The surface that this nanobody comes to cover is a patch of helices and adjoining loops on a bacterial BolA family transcriptional regulator. All structures and binding outcomes described here are computational estimates, and none has been measured.

The target sequence is: MTEHKTQLSRASRIETQLRELFSPVHFVLTDQSSQHAGHAGARPGGETHYHLSMHAAAFQGLSRVARQRLVYDALREEFDTGLHALTLDLKEAAGA

The starting nanobody is: EVQLVESGGGLVQAGGSLRLSCVASGIRYHSYLDAWYRQPPGNERDWVATISGHVGLEADSVKGRFTVSRDNAKNTLYLQMNSLEPEDTATYYCWDFRRKIWGQGTLVTVSS

Computed backbone of the complex, before any changes:
């Protein structure tokens, strides 16, 4: 079966993937690309710089570095295709 | 109905090895976060290891000694524990992040 694919923005792909993987209780992804136009890593069309605030039960008991590694690994393809910078505010939350 | 069942715990002397298994029913492990946690007597559950489709991560306190892995054909999550220390004594649980379920736990006791 061939599913036609809507051309999703990077923000939409990130949100979909991270919600699937982490089921966060708080998720805010801010596109900061316009604030970095003309800087290293900027490109026409933007979608290169983001800030993520996410609270998820999966972070309970994890160090800051471990939390970041999980998120960076989940988004590896986005970094390979133009995501230049992602700053992170990752906090635990009560799990189910 | 989805269930996780841990096994492989027991009594072992310091320096020994155990392999824990977590068998899932009604779910598949690939493409999702799965984790091992442990609860030492009288303490809260602590993260031990997490596996995703590409990466296994182990807590610093067990890095180099414990390895998380997954066998999708058997729908089983593993924790290989080597060079066990008395501080590793705990009930070990598997956790399915997507479905938010814990297994029943398997007790590991490491004697000095």
């Amino acid at each position: 079966m061939t599913e036609h694919k809507t051309q999703l923005s990077r923000a939409s792909r990130i949100e979909t993937q991270l919600r699937e993987l982490f089921s966060p209780v708080h998720f805010v992804l801010t596109d900061q690309s316009s604030q970095h136009a003309g800087h290293a890593g900027a490109r026409p069309g933007g979608e290169t710089h983001y800030h993520l605030s996410m609270h998820a039960a999966a972070f309970q008991g994890l160090s800051r570095v471990a939390r970041q590694r999980l998120v960076y690994d989940a988004l590896r393809e986005e970094f390979d295709t133009g995501l230049h910078a992602l700053t992170l505010d990752l906090k635990e939350a009560a799990g189910a | 109905e989805v269930q996780l069942v841990e096994s492989g715990g027991g009594l072992v002397q310091a320096g020994g090895s155990l392999r824990l298994s977590c068998v899932a029913s009604g779910i598949r492990y690939h493409s999702y976060l799965d984790a091992w946690y442990r609860q030492p007597p009288g303490n809260e559950r602590d993260w031990v290891a997490t596996i995703s489709g590409h990466v296994g991560l182990e807590a610093d306190s067990v890095k180099g000694r414990f390895t998380v892995s997954r066998d999708n054909a058997k729908n089983t999550l593993y924790l290989q524990m080597n060079s066990l220390e008395p501080e590793d004594t705990a009930t070990y649980y598997c956790w399915d992040f997507r479905r938010k379920i814990w297994g029943q736990g398997t007790l590991v006791t490491v004697s000095s």

Residues are numbered sequentially along each chain, without an antibody numbering scheme. Every replacement is in the binder, and each candidate is made from the running best and compared with it.

What happens when His54Gln in CDR2 is paired with Arg98Lys in CDR3?

Predicted affinity decreases, and the starting design remains the running best. Neither it nor this candidate can be placed reliably on the target, so there are no contacts to explain the difference.

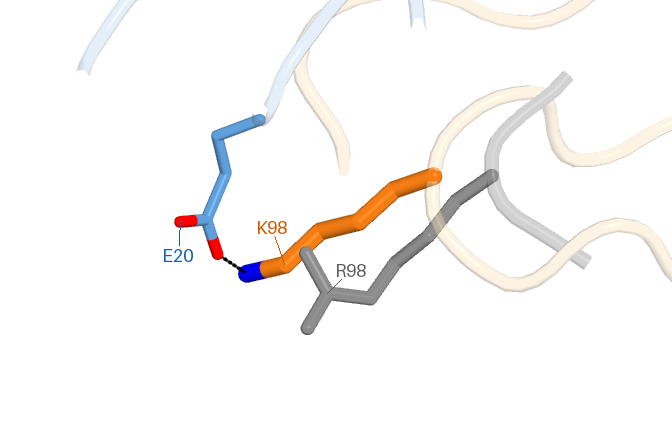
Arg98Lys is shown with target Glu20, with the old side chain gray, the new one orange and the target residue blue. Only one of the repeated predictions is pictured each time, with dashes for its possible hydrogen bonds; the text counts only contacts that most of the models share.

What do Arg28Asp in CDR1 and Leu57Val in CDR2 do together?

They increase predicted affinity, and both are carried forward. The binder, previously without a dependable placement, now settles with Val57 against target Ala66, Arg69 and Leu70. A compact hydrophobic side chain plausibly suits this helical surface, where alanine, leucine and the stem of an arginine offer nonpolar contact. Binder Asp28 makes no lasting contact, but the replacements arrive together, so neither can take the credit alone.

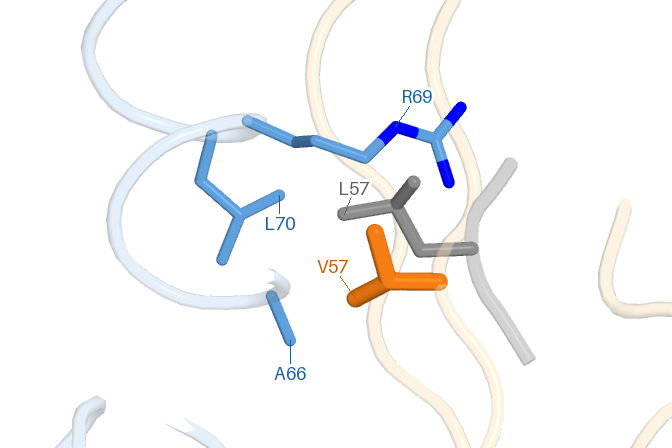
Leu57Val is shown with target Ala66, Arg69 and Leu70.

How does the binder respond to Phe97Asn in CDR3?

Its predicted affinity increases, making this candidate the running best. The phenylalanine rests against target Ala57 and Ala58, whereas the asparagine keeps the Ala58 contact and hydrogen-bonds to the backbone of target Phe22. An accessible stretch of backbone appears to be better served by a small amide than by an aromatic ring.

Elsewhere, binder Leu33 now meets target Ala58, and framework Tyr37 bonds to the backbone of target Gln60. The gain comes even though binder Lys63 approaches another positive charge, target Arg69.

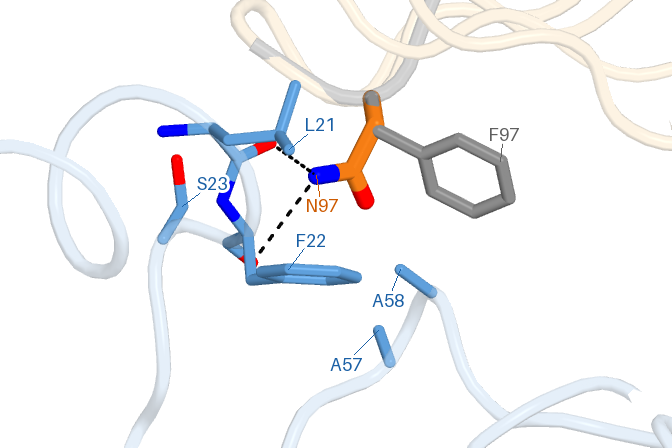
Phe97Asn is shown with target Leu21, Phe22, Ser23, Ala57 and Ala58.

What follows from Gly53Leu in CDR2?

Predicted affinity increases, and the leucine joins the running best. Glycine has no stable contact here, while leucine reaches target Leu21, bringing hydrophobic side chains together. Its binder neighbours Ser52 and His54 also gain hydrogen bonds to target Asp73. Since leucine permits fewer backbone conformations than glycine, it may help both by covering nonpolar surface and by steadying the loop.

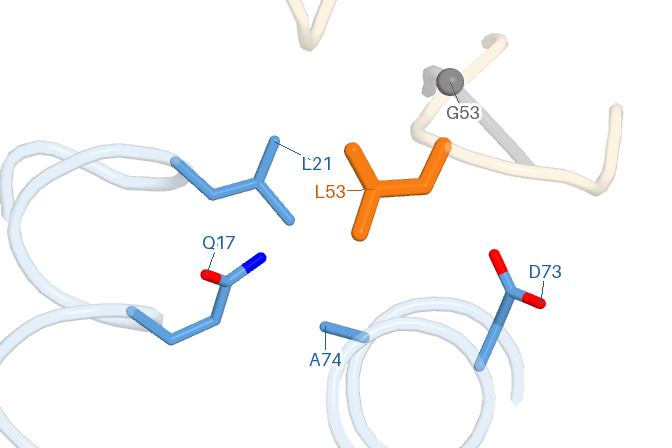
Gly53Leu is shown with target Gln17, Leu21, Asp73 and Ala74.

How does Val57Arg in CDR2 fare?

Predicted affinity decreases sharply, so valine stays. Where valine nestles against target Ala66, Arg69 and Leu70, the arginine candidate has no reliable binding position at all. A long, positive side chain probably fits this spot poorly and may be repelled by target Arg69.

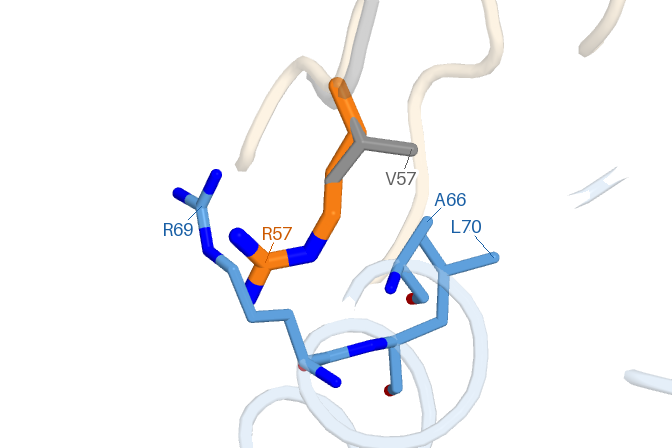
Val57Arg is laid onto the earlier design's pose, beside target Ala66, Arg69 and Leu70.

What is the effect of Asn97Asp in CDR3?

It decreases predicted affinity, and asparagine is retained. In the running best, binder Asn97 hydrogen-bonds to the backbone of target Leu21 and Phe22. Aspartate still touches target Ala58 but loses those bonds, and binder Leu33 loses its own contact with Ala58. Asparagine and aspartate are nearly the same shape, so the likely cause is chemical: the amide can donate hydrogen bonds to backbone carbonyls, and the charged carboxylate cannot.

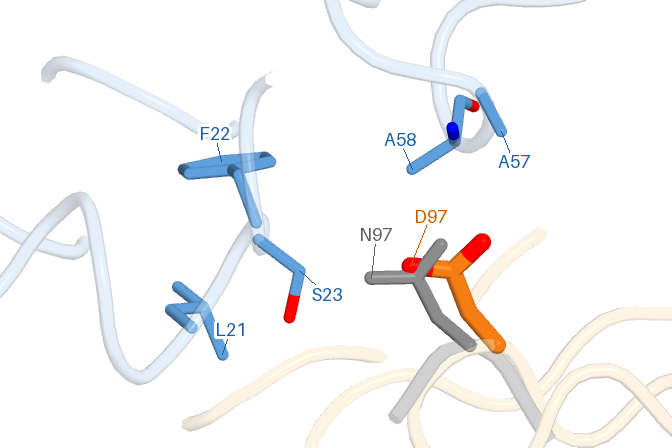
Asn97Asp is shown with target Leu21, Phe22, Ser23, Ala57 and Ala58.

What comes of combining His54Lys and Val55Tyr in CDR2?

The pair decreases predicted affinity and is set aside. Binder His54 hydrogen-bonds to target Asp73 through both backbone and side chain, and lies against Asp73 and Arg76. Lysine holds no persistent contact, despite a charge that could complement the aspartate. Tyrosine at binder position 55 leans on target Asp73, as valine does. Target Leu21 loses contact with binder Leu53 and meets Ser52 instead. The lost hydrogen bonds are a plausible cause, though this candidate cannot separate the two replacements.

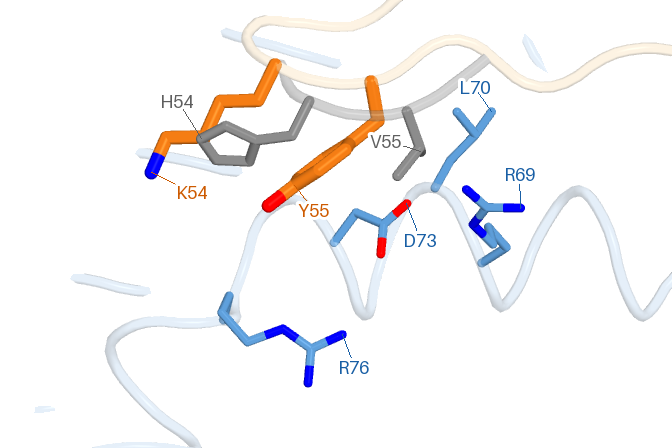
His54Lys and Val55Tyr are shown with target Arg69, Leu70, Asp73 and Arg76.

What does His54Asn do on its own?

Predicted affinity decreases, leaving the running best unchanged. Asparagine preserves the backbone and side-chain hydrogen bonds to target Asp73 and still sits against it, but no longer touches target Arg76. This suggests that the histidine ring contributes useful contact with the arginine in addition to its hydrogen bonding.

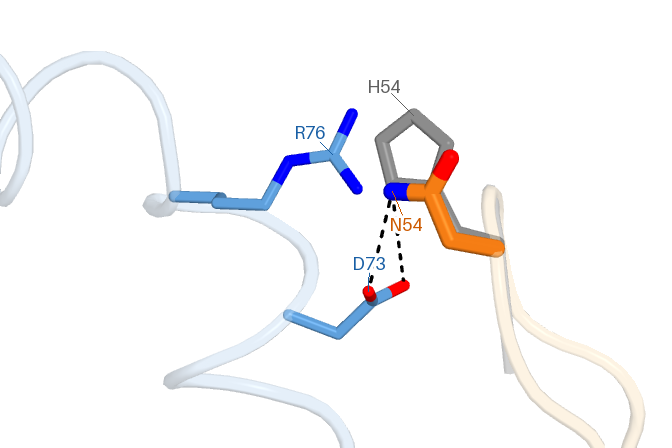
His54Asn is shown with target Asp73 and Arg76.

And how does His54Glu compare with the running best?

Here too predicted affinity decreases, and histidine stays. Of the histidine's contacts, only the bond from the binder backbone to target Asp73 survives. Binder Leu33 also parts from target Leu21 and Ala58. Glutamate could in principle pair with target Arg76, but no such pairing appears, and its negative charge may be unwelcome beside Asp73.

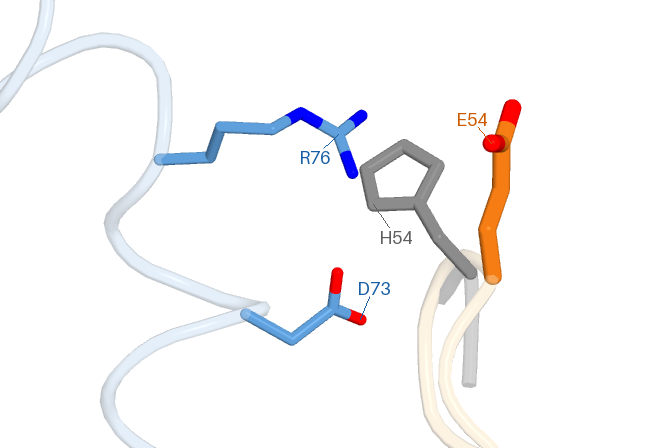
His54Glu is shown with target Asp73 and Arg76.

What happens with Gly56Glu in CDR2?

Predicted affinity increases, and this candidate becomes the running best. Glycine and glutamate alike only graze target Arg69, and the one contact gained lies elsewhere, with binder Tyr37 settling against target Gln60. The local contacts do not explain the result. A less flexible loop or a longer-range attraction to Arg69 could contribute, but no salt bridge is seen.

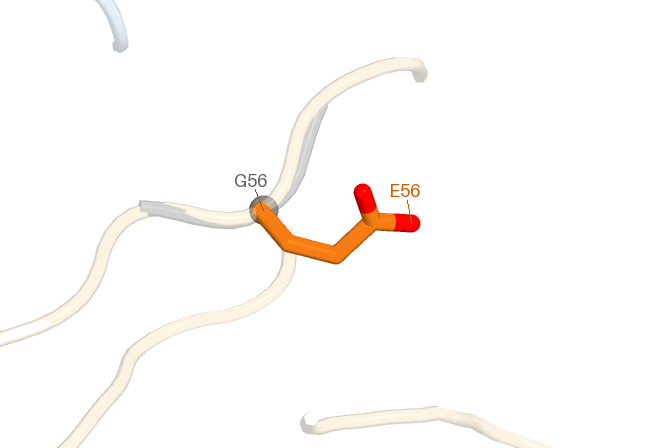
Gly56Glu is shown with no target residue close enough to be drawn.

How does Trp95Leu in CDR3 affect the design?

It brings a decrease in predicted affinity, so tryptophan is kept. The tryptophan only brushes target Ala57, and leucine has no consistent contact. The wider losses are more telling: binder Leu53 leaves target Leu21, binder Asn97 loses its bond to the Leu21 backbone, and binder Lys100 leaves target Ala57. The large ring may therefore support the arrangement of the binding loops while hardly touching the target itself.

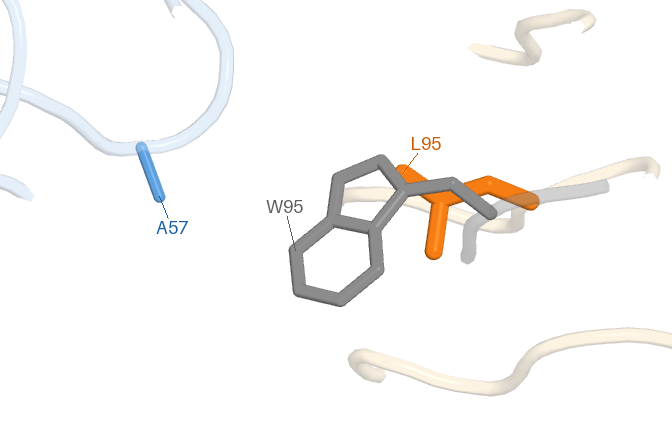
Trp95Leu is shown with target Ala57.

What does Val55Pro do in CDR2?

Predicted affinity decreases greatly, and the replacement is dropped. Valine lies against target Asp73, whereas proline makes no sustained contact and the binder adopts a different pose. Proline restricts the backbone and removes its amide hydrogen, which may distort the stretch of CDR2 that faces Asp73.

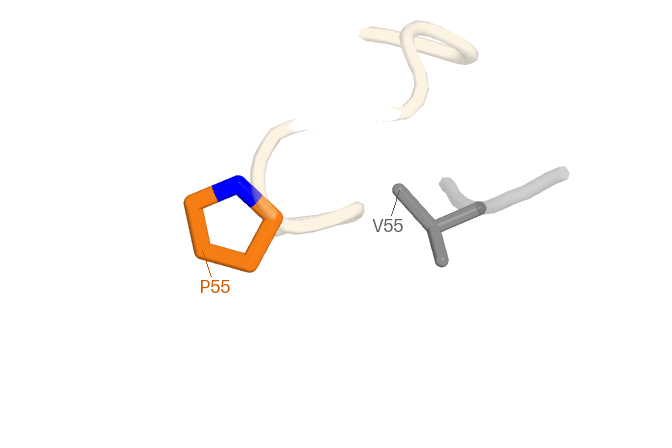
Val55Pro is shown with the old binder laid onto the new pose and no target residue close enough to be drawn.

What results from His54Arg in CDR2 together with Arg98Lys in CDR3?

Predicted affinity decreases, and neither is carried forward. In place of the histidine's contacts, binder Arg54 forms salt bridges with target Asp73 and Glu77 and a hydrogen bond to the Asp73 backbone, but it also comes near the positive target Arg76. At binder position 98, lysine loses the arginine's faint contact with target Ser23. Binder Tyr37 and Leu53 no longer rest against target Gln60 and Leu21, respectively.

Repulsion and lost packing may outweigh the new salt bridges, although the decrease cannot be assigned to either replacement alone.

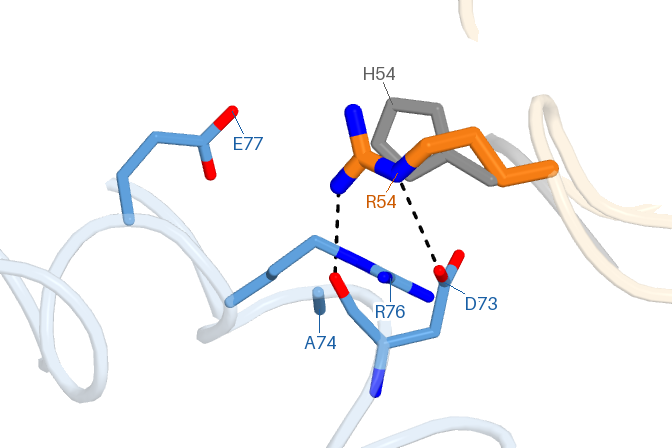
His54Arg is shown with target Asp73, Ala74, Arg76 and Glu77.

How does the candidate with Ser52Lys in CDR2 fare?

Its predicted affinity decreases steeply, so serine remains. Lysine gives up the serine's hydrogen bond to target Asp73, reaching instead across target Leu21, Phe22 and Leu70 and bonding to the Leu21 backbone. Binder Tyr32 gains a hydrogen bond to target Glu20, but binder Leu33 loses target Leu21 and Phe22, and binder Tyr37 loses its packing against target Gln60. The long side chain seems to intrude on hydrophobic surface that Leu33 already covers.

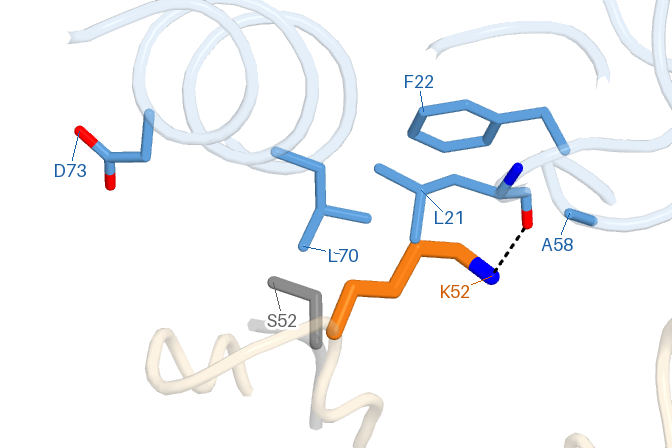
Ser52Lys is shown with target Leu21, Phe22, Ala58, Leu70 and Asp73.

What about Ser52Ile at the same position?

There is again a large decrease in predicted affinity, and the running best stands. Isoleucine touches target Leu21, Phe22 and Leu70, but its side chain cannot hydrogen-bond to Asp73. The backbone of binder His54 also loses its bond to that aspartate, while binder Leu33 and Tyr37 lose packing against target Leu21 and Gln60, respectively. Since a charged and a hydrophobic replacement both fare so poorly, this position probably needs serine's small size, its hydroxyl, or both.

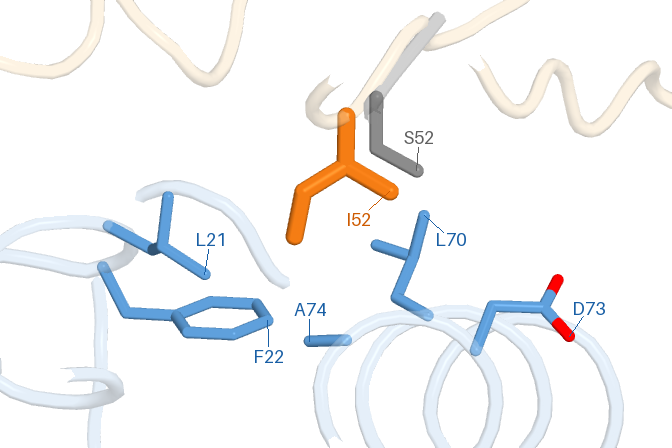
Ser52Ile is shown with target Leu21, Phe22, Leu70, Asp73 and Ala74.

What happens when Val55Tyr is made by itself?

Predicted affinity decreases by a wide margin, and valine is retained. Valine's close contact with target Asp73 gives way to glancing contacts with Arg69, Asp73 and Arg76. Packing is also lost between binder Tyr37 and target Gln60, binder Leu53 and target Leu21, and binder Asn97 and target Ala58. The ring may be too bulky to sit here without disturbing the interface. That reading also fits the earlier pairing with His54Lys, where tyrosine keeps the Asp73 contact but neighbouring contacts are lost.

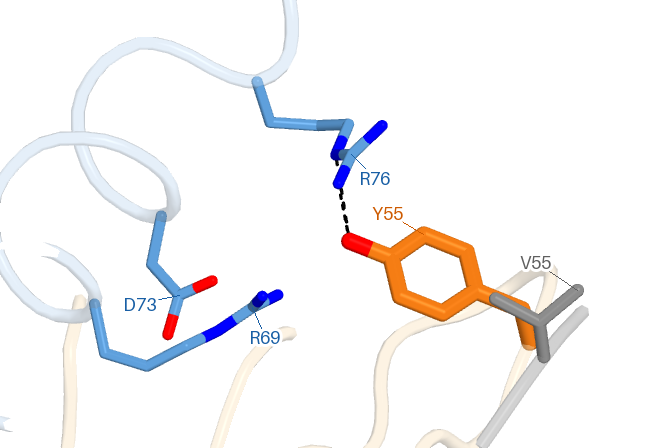
Val55Tyr is shown with target Arg69, Asp73 and Arg76, with the old binder laid onto the new pose.

Which design is best overall?

It is the one carrying Arg28Asp, Gly53Leu, Gly56Glu, Leu57Val and Phe97Asn. Its predicted affinity is far higher than that of the starting design, and its interface is modelled with confidence.

Its sequence is: EVQLVESGGGLVQAGGSLRLSCVASGIDYHSYLDAWYRQPPGNERDWVATISLHVEVEADSVKGRFTVSRDNAKNTLYLQMNSLEPEDTATYYCWDNRRKIWGQGTLVTVSS

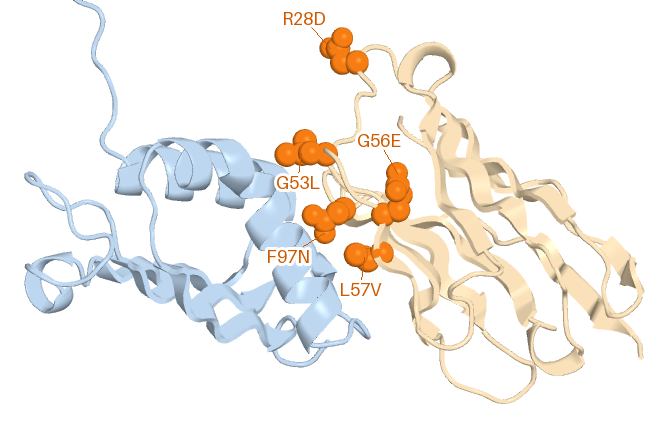
The whole final complex is shown with the target pale blue, the binder pale orange and the side chains that differ from the start as orange spheres.

What does this target want from a binder?

The predictions favor a CDR2 fitted closely to the helix bearing target Asp73. On the binder, that means a small hydroxyl side chain at 52, a histidine at 54 that bonds to Asp73 while touching target Arg76, and compact hydrophobic residues such as valine at 55 and 57. Leucine at 53 adds nonpolar contact with target Leu21 and Ala74. Glutamate is preferred to glycine at 56 for reasons that remain unclear, and the separate value of binder Asp28 is unknown.

In CDR3, they favor a small hydrogen-bond donor at 97, facing the backbone of target Leu21 and Phe22, and tryptophan over leucine at 95. Other binder residues complete the modelled interface, though their preferences are untested. Tyr32 and Leu33 cover the area around target Leu21, Tyr37 and Trp47 meet the target loop from Gln60 to Leu62, Thr50 touches target Leu70, and Lys100 touches target Ala57.

The predictions weigh against bulky side chains at binder position 52, proline or tyrosine at 55, arginine at 57 and aspartate at 97, and no candidate that replaces His54 comes out ahead. They also caution against gaining new contacts, even salt bridges, at the expense of the packing and hydrogen bonds already in place.